Shaping a minibinder for a head-tail adaptor protein

The target is a head-tail adaptor protein from a marine sediment metagenome, or possibly one domain of it: MGFRQMLNATGTIRRYSSGSPDAHGNPVKTWSDLATDVPCRLQPRRGREAVQPTQVVVGSHVLFLEIGTDITERDRVVVATLTYEVLFVGDAAGQGHHLEVELEMTKE

The starting binder has 71 residues: PFNSIYDLMRYAKRRIRAAEDSLTSNSEKLKSYRQILADAKANASDGFEKSDLDNIYNMIEFYIEDAEASQ

Computed backbone of the complex, before any changes:
């Protein structure tokens, strides 16, 4: 049983890019599905404490993905009909076993 | 200056979305994205990790590259 067996959900990676120009020749940027049915695990944030000397507002969730998944900080992720903004894409402590993606929930 | 790398990333993203919402021409957007990159670098704290900063810069550069390809 490896990391893949811990992935208990699927998600969609969406990417914002230039689309076809409008009637005036201006590029229309749009969100499109880069990948669907992506195996993942979504974990909610831990509580935020006000007792620290400096408050740091981290992302609301961490998304676990297989290594090699094409995802960037300009992308969004949809899991269970909720949309998240990608804040940071990280390699799990440089181990190369999987990705840990920091997300922030959005209503857009 | 920003308290954390998360706030610098949020700053960059907010500026990008504002440019997308307010500007229609690709050349104006490109100029704005280049300014956002410069401003993000100017607001980077010496205490932030280089790899985290590079993630922010690379994100902004994707918008620059996309706008350049559309000209």
């Amino acid at each position: 049983m490896g990391f893949r067996q811990m992935l208990n959900a699927t998600g969609t990676i969406r990417r914002y890019s230039s689309g076809s120009p409008d009637a005036h020749g201006n590029p229309v940027k749009t969100w499109s599905d880069l990948a669907t049915d992506v195996p993942c695990r979504l974990q909610p944030r831990r509580g935020r404490e006000a007792v620290q000397p400096t408050q740091v507002v981290v992302g609301s969730h961490v998304l676990f993905l297989e290594i090699g998944t094409d995802i960037t900080e300009r992308d969004r992720v949809v899991v269970a009909t909720l949309t998240y903004e990608v804040l940071f894409v990280g390699d799990a402590a440089g181990q190369g076993h999987h990705l840990e993606v920091e997300l922030e929930m959005t209503k857009e | 200056p920003f308290n954390s790398i998360y706030d610098l990333m949020r700053y960059a993203k907010r500026r990008i979305r504002a440019a997308e919402d307010s500007l229609t021409s690709n050349s104006e957007k490109l100029k704005s994205y280049r300014q956002i990159l410069a401003d993000a670098k100017a607001n980077a704290s010496d205490g932030f990790e280089k790899s985290d900063l590079d993630n922010i810069y690379n994100m902004i550069e994707f918008y620059i590259e996309d706008a350049e390809a559309s000209q």

The site is mostly beta strand. The binder's first and third helices cover the target's hydrophobic Leu87 and Phe88, flanked by Val56, Val57, Val58 and several glutamates, and extend toward target Tyr16, Ser18 and Lys29. All structures and binding outcomes here come from computation, not measurement. Each candidate adds binder mutations to the current lead, initially the starting design, and is compared with it.

What does Glu20→Lys/Phe62→Met do? Glu20 hydrogen-bonds to and rests against target Tyr16, while Phe62 lies on target Arg74. The pair is predicted to diminish binding sharply, leaving no reliable model of the complex, and is dropped. The charge reversal or the lost ring could be responsible.

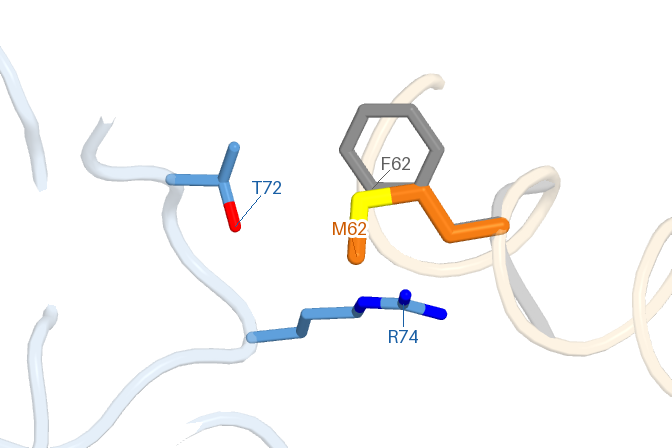
Phe62→Met, overlaid on the earlier pose near target Thr72 and Arg74, with the old side chain gray, the new one orange and target residues blue. Here and below, any dashes link polar atoms that lie close in one sampled model; the discussion ignores those that don't recur across predictions.

How does Ile5→Val/Ser51→Arg fare? Ile5 touches target Phe88, and Ser51 has no steady partner. The calculation strongly favors this candidate, which becomes the current lead. Val5 keeps the Phe88 contact, and Arg51 forms a salt bridge with target Asp91. That added charge pair is a plausible reason, though the smaller valine may also help.

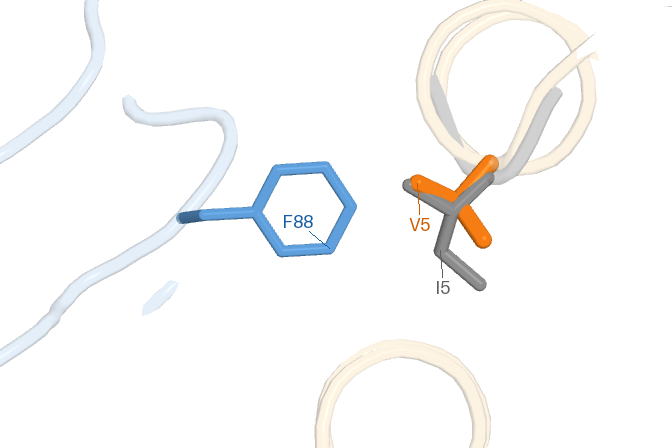
Ile5→Val beside target Phe88.

What about Tyr6→Trp/Lys13→His? Tyr6 sits among target Val56, Val58, Leu87 and Phe88 and hydrogen-bonds to Glu102. Lys13 pairs with target Glu85 and bonds to the backbone of Glu73 and Val86. Predicted binding is severely impaired, with no dependable pose, so the lead stands. Tryptophan may crowd the site, and the shorter, mostly neutral histidine is unlikely to reproduce lysine's bonds.

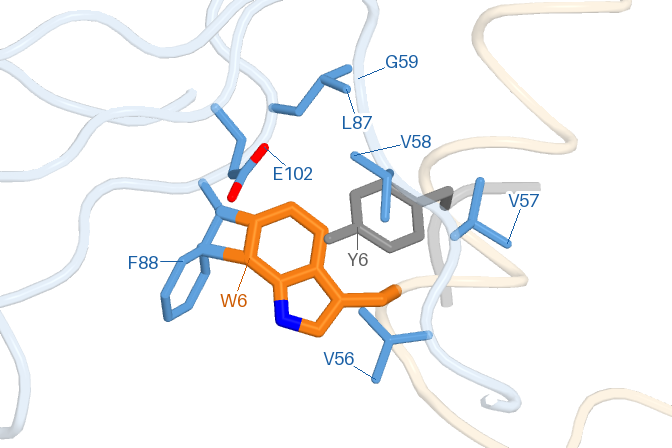
Tyr6→Trp among target Val56, Val58, Leu87, Phe88 and Glu102.

Where does Tyr6→His/Arg10→Gln take the design? Besides changing the same tyrosine, it replaces an arginine that bonds to the backbone of target Val57 and Val58 and pairs with Glu104. It is heavily disfavored by the calculation and discarded without a convincing pose. Glutamine lacks arginine's charge and reach, and histidine probably covers less hydrophobic surface than tyrosine.

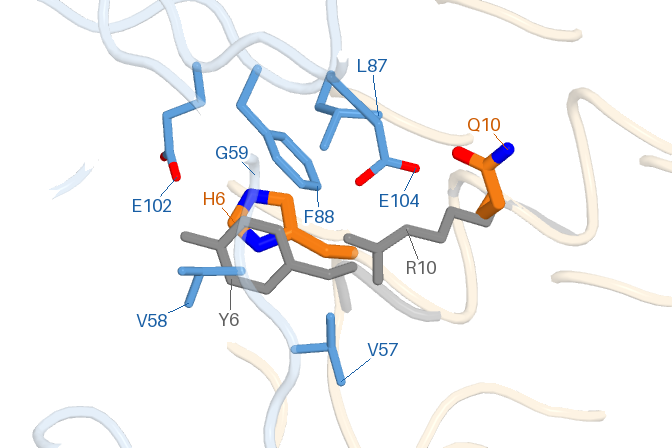
Tyr6→His/Arg10→Gln, overlaid on the earlier pose near target Val57, Val58, Phe88, Glu102 and Glu104.

What happens with Ser27→Ile/Asp52→Arg? Ser27 makes no lasting target contact, and Asp52 only grazes target Phe88. Predicted binding falls steeply, no clear pose emerges, and neither mutation is kept. Such sparse contacts do not explain the loss.

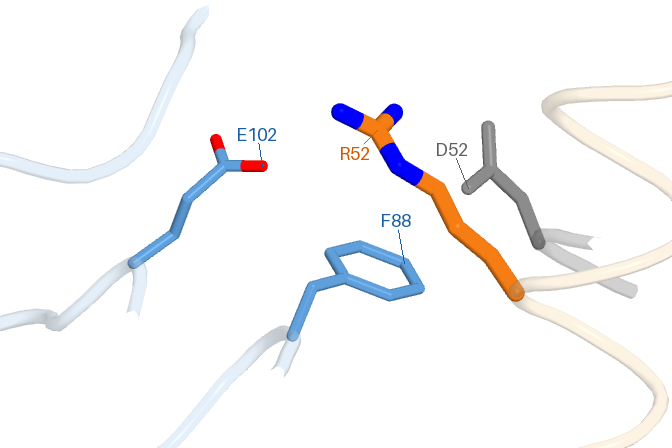
Asp52→Arg, overlaid on the earlier pose near target Phe88 and Glu102.

How does the interface respond to Arg17→Gln/Asp66→Ser? Arg17 pairs with target Glu85 but also sits near the like-charged Arg76. Asp66 hydrogen-bonds to target Ser18 and pairs with Lys29. The candidate is predicted to impair binding greatly and is set aside, its placement uncertain. Giving up two salt bridges may outweigh any relief from repulsion.

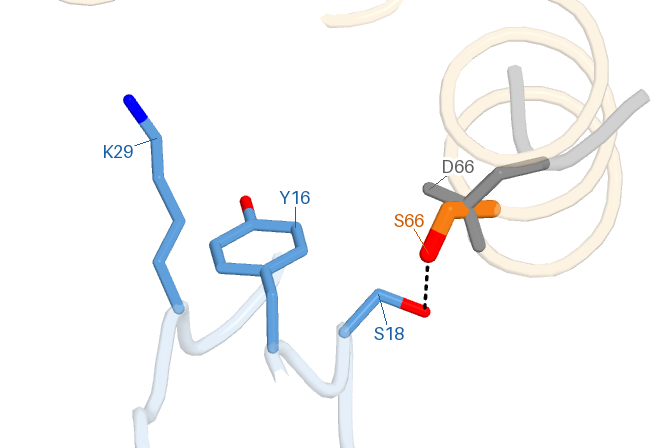
Asp66→Ser near target Tyr16, Ser18 and Lys29.

What comes of Ala19→Leu/Asn55→Ala? Ala19 has no steady target contact, while Asn55 touches target Glu73 and Phe88 and hydrogen-bonds to the former. The pair is predicted to boost binding and becomes the current lead. Ala55 still touches both residues, without the hydrogen bond, and Leu19 has no steady partner. Binder Asp52 now settles against target Phe88, while binder Glu20 loses its bond to target Tyr16. Alanine may suit the helix and the neighboring ring better, or leucine may steady the binder's fold.

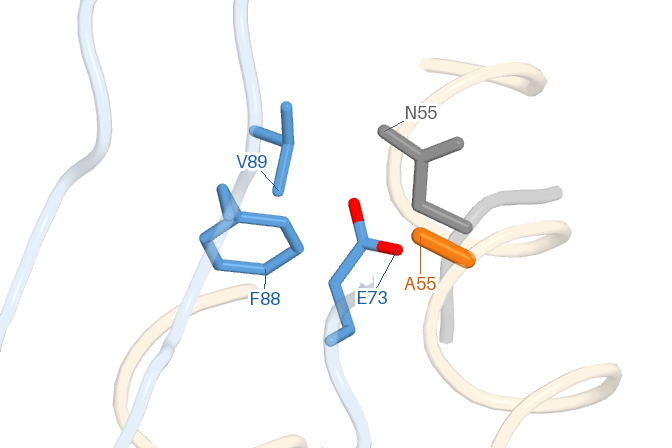
Asn55→Ala near target Glu73, Phe88 and Val89.

What follows from Ile56→Tyr/Asp66→Glu? Ile56 rests on target Phe88, and Asp66 holds target Ser18 and Lys29. The calculation strongly disfavors the pair and cannot place it confidently, so the lead is unchanged. Tyrosine may be too bulky here, and glutamate, despite keeping the charge, may overshoot its partners.

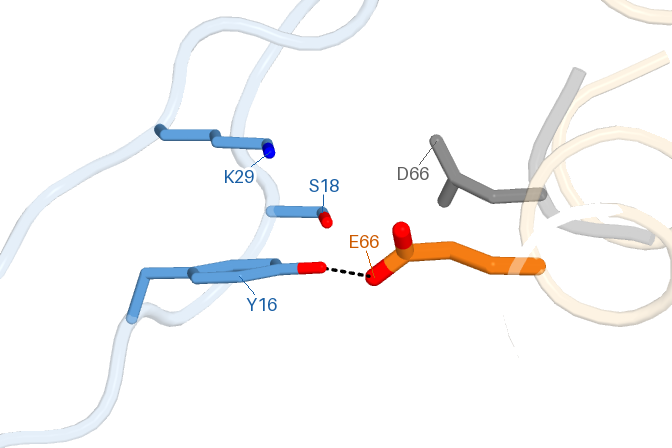
Asp66→Glu near target Tyr16, Ser18 and Lys29.

How about Asn3→Lys/Asp52→Arg? Asn3 has no regular partner, and Asp52 now lies against target Phe88. This candidate is predicted to diminish binding substantially and is not kept. Lys3 finds no steady contact, while Arg52 retains Phe88 and gains a salt bridge to target Glu102. Binder Arg51 also reaches Phe88, and binder Glu20 gains a backbone hydrogen bond with target Tyr16. However, binder Val5 and Tyr6 lose Phe88, and binder Met9 loses target Glu73. The new bridge may come at the expense of the first helix's packing.

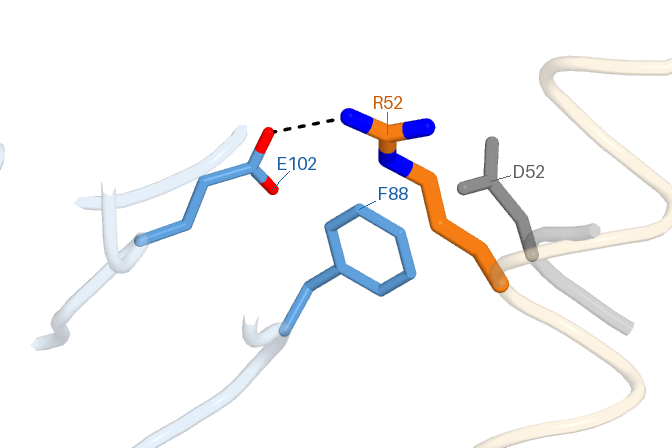
Asp52→Arg beside target Phe88 and Glu102.

What is the effect of Thr24→Ser/Ile56→Tyr? Thr24 is a loop residue with no steady target contact, and Ile56 meets target Phe88. Predicted binding is badly impaired, no trustworthy pose results, and the candidate is dropped. Two candidates with Tyr56 now share this outcome, which points to crowding without proving it.

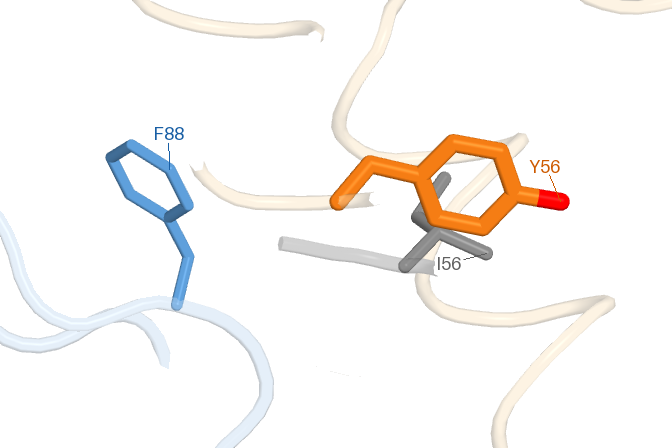
Ile56→Tyr beside target Phe88.

What does the calculation make of Lys13→Glu/Asp66→Leu? Lys13 engages target Glu73, Glu85, Val86 and Leu87, while Asp66 bonds to target Ser18 and Lys29. It disfavors the pair by a wide margin, finding no firm pose, and the lead stays. Glutamate would put negative charge beside target Glu85 and backbone carbonyls, and leucine can form neither of aspartate's polar bonds.

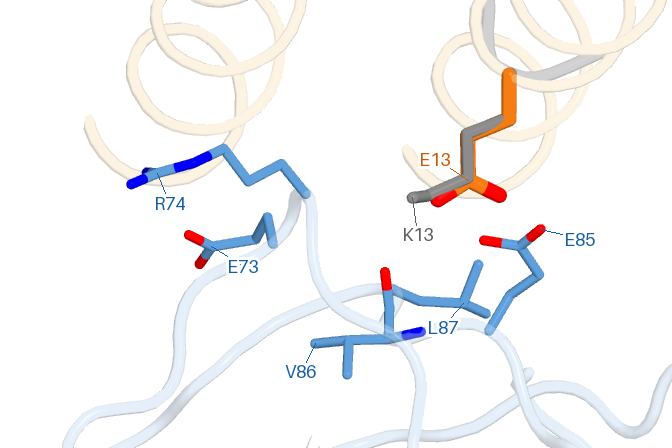
Lys13→Glu, overlaid on the earlier pose near target Glu73, Glu85, Val86 and Leu87.

How does Met9→Gly/Asp52→Ser turn out? Met9 spans target Glu73, Leu87 and Phe88, and Asp52 also touches Phe88. The mutations are predicted to diminish binding drastically and are rejected, with the pose unresolved. Glycine probably leaves a gap and loosens the helix, though serine's share is unknown.

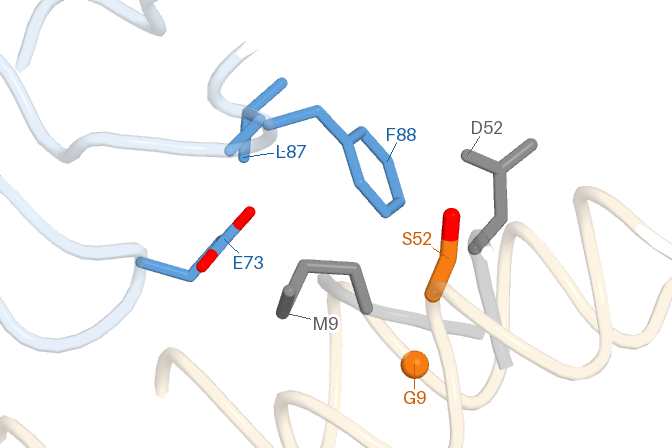
Met9→Gly/Asp52→Ser, overlaid on the earlier pose near target Glu73, Leu87 and Phe88.

And Val5→Leu/Ile56→Phe? Both original side chains sit against target Phe88. The calculation weighs heavily against this candidate and offers no credible pose, so it goes no further. Both replacements are hydrophobic but larger, suggesting that space around the ring is limited.

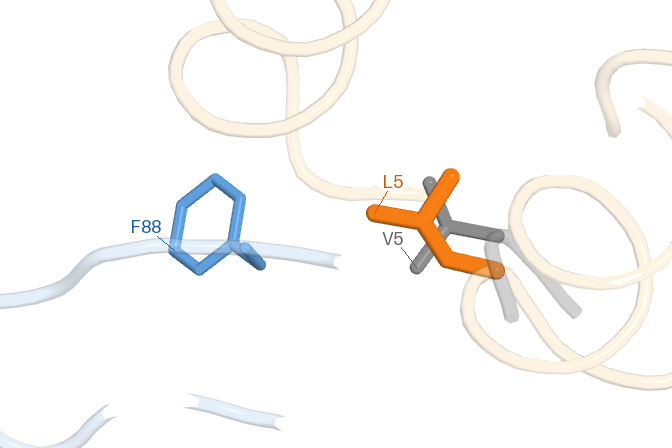
Val5→Leu beside target Phe88.

What changes with Val5→Gln/Tyr6→Gln? Val5 touches target Phe88, while Tyr6 contacts target Val56, Val58 and Phe88 and bonds to Glu102. The pair is predicted to impair binding, plainly though not drastically, and is not adopted. Both glutamines touch Phe88, and Gln6 keeps the Glu102 bond, but it trades the two valines for target Leu87. Binder Arg10 shifts its packing from target Val57 to Leu87, and binder Ser4 loses target Val56. Thinner coverage of the valines is a likely cost.

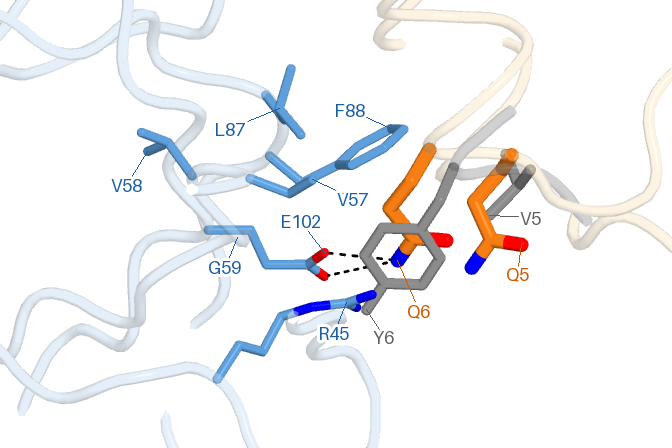
Val5→Gln/Tyr6→Gln near target Val57, Val58, Leu87, Phe88 and Glu102.

What results from Phe48→Met/Phe62→Asp? Phe48 has no consistent target contact, and Phe62 lies on target Arg74. Predicted binding is essentially unchanged, and the lead is retained. Met48 has no steady partner either, and Asp62 still touches Arg74. A ring therefore seems optional at position 62, hinting that Glu20→Lys was the costlier half of the first candidate.

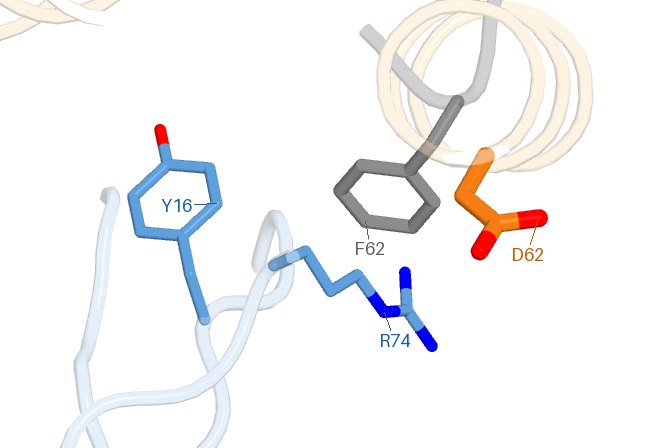
Phe62→Asp near target Tyr16 and Arg74.

Where does Met9→Arg/Tyr63→Arg land? Met9 covers target Glu73, Leu87 and Phe88, and Tyr63 leans on target Tyr16. The pair is strongly disfavored by the calculation, lacks a reliable pose and is left out. Arg9 would bring charge into a largely hydrophobic patch, and Arg63 could be repelled by nearby target Arg74.

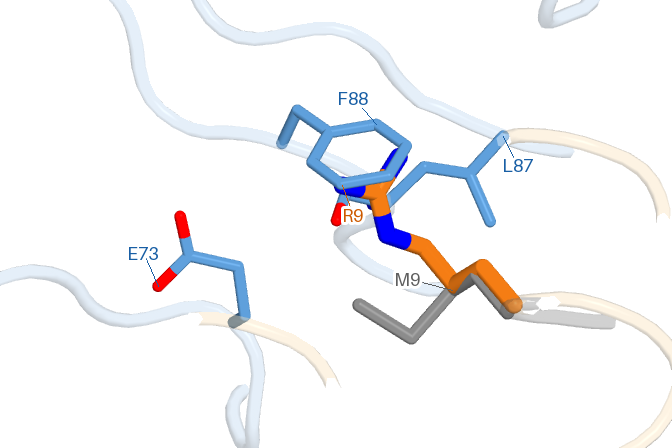
Met9→Arg, overlaid on the earlier pose near target Glu73, Leu87 and Phe88.

The best design carries Ile5→Val/Ala19→Leu/Ser51→Arg/Asn55→Ala, has a confidently modelled interface and is predicted to bind far better than the start: PFNSVYDLMRYAKRRIRALEDSLTSNSEKLKSYRQILADAKANASDGFEKRDLDAIYNMIEFYIEDAEASQ

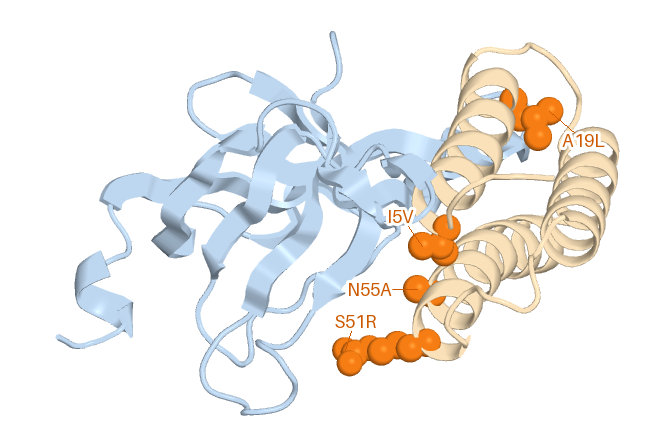
The final complex, with the target pale blue, the binder pale orange and the side chains that differ from the start as orange spheres.

What does this target want? Because mutations came in pairs, each single-position lesson is an inference. The predictions favor a snug, mostly hydrophobic collar around target Phe88, made of binder Val5, Met9, Ala55 and Ile56, with Tyr6 both covering the target's valines and bonding to Glu102. Around it they favor long, positive side chains: binder Arg10, Lys13 and Arg51, facing target Glu104, Glu85 and Asp91. At the other end, they favor keeping binder Glu20 and Tyr63 against target Tyr16, and the short, acidic Asp66 by target Ser18 and Lys29. Binder position 62 appears more forgiving.

The predictions argue against aromatic bulk at binder position 56, glycine or arginine at 9, and removing the positive charge at 10 or 13. They also disfavor arginine at 52, even when it adds a salt bridge, which suggests that a new charge pair helps only if the packing around target Phe88 survives.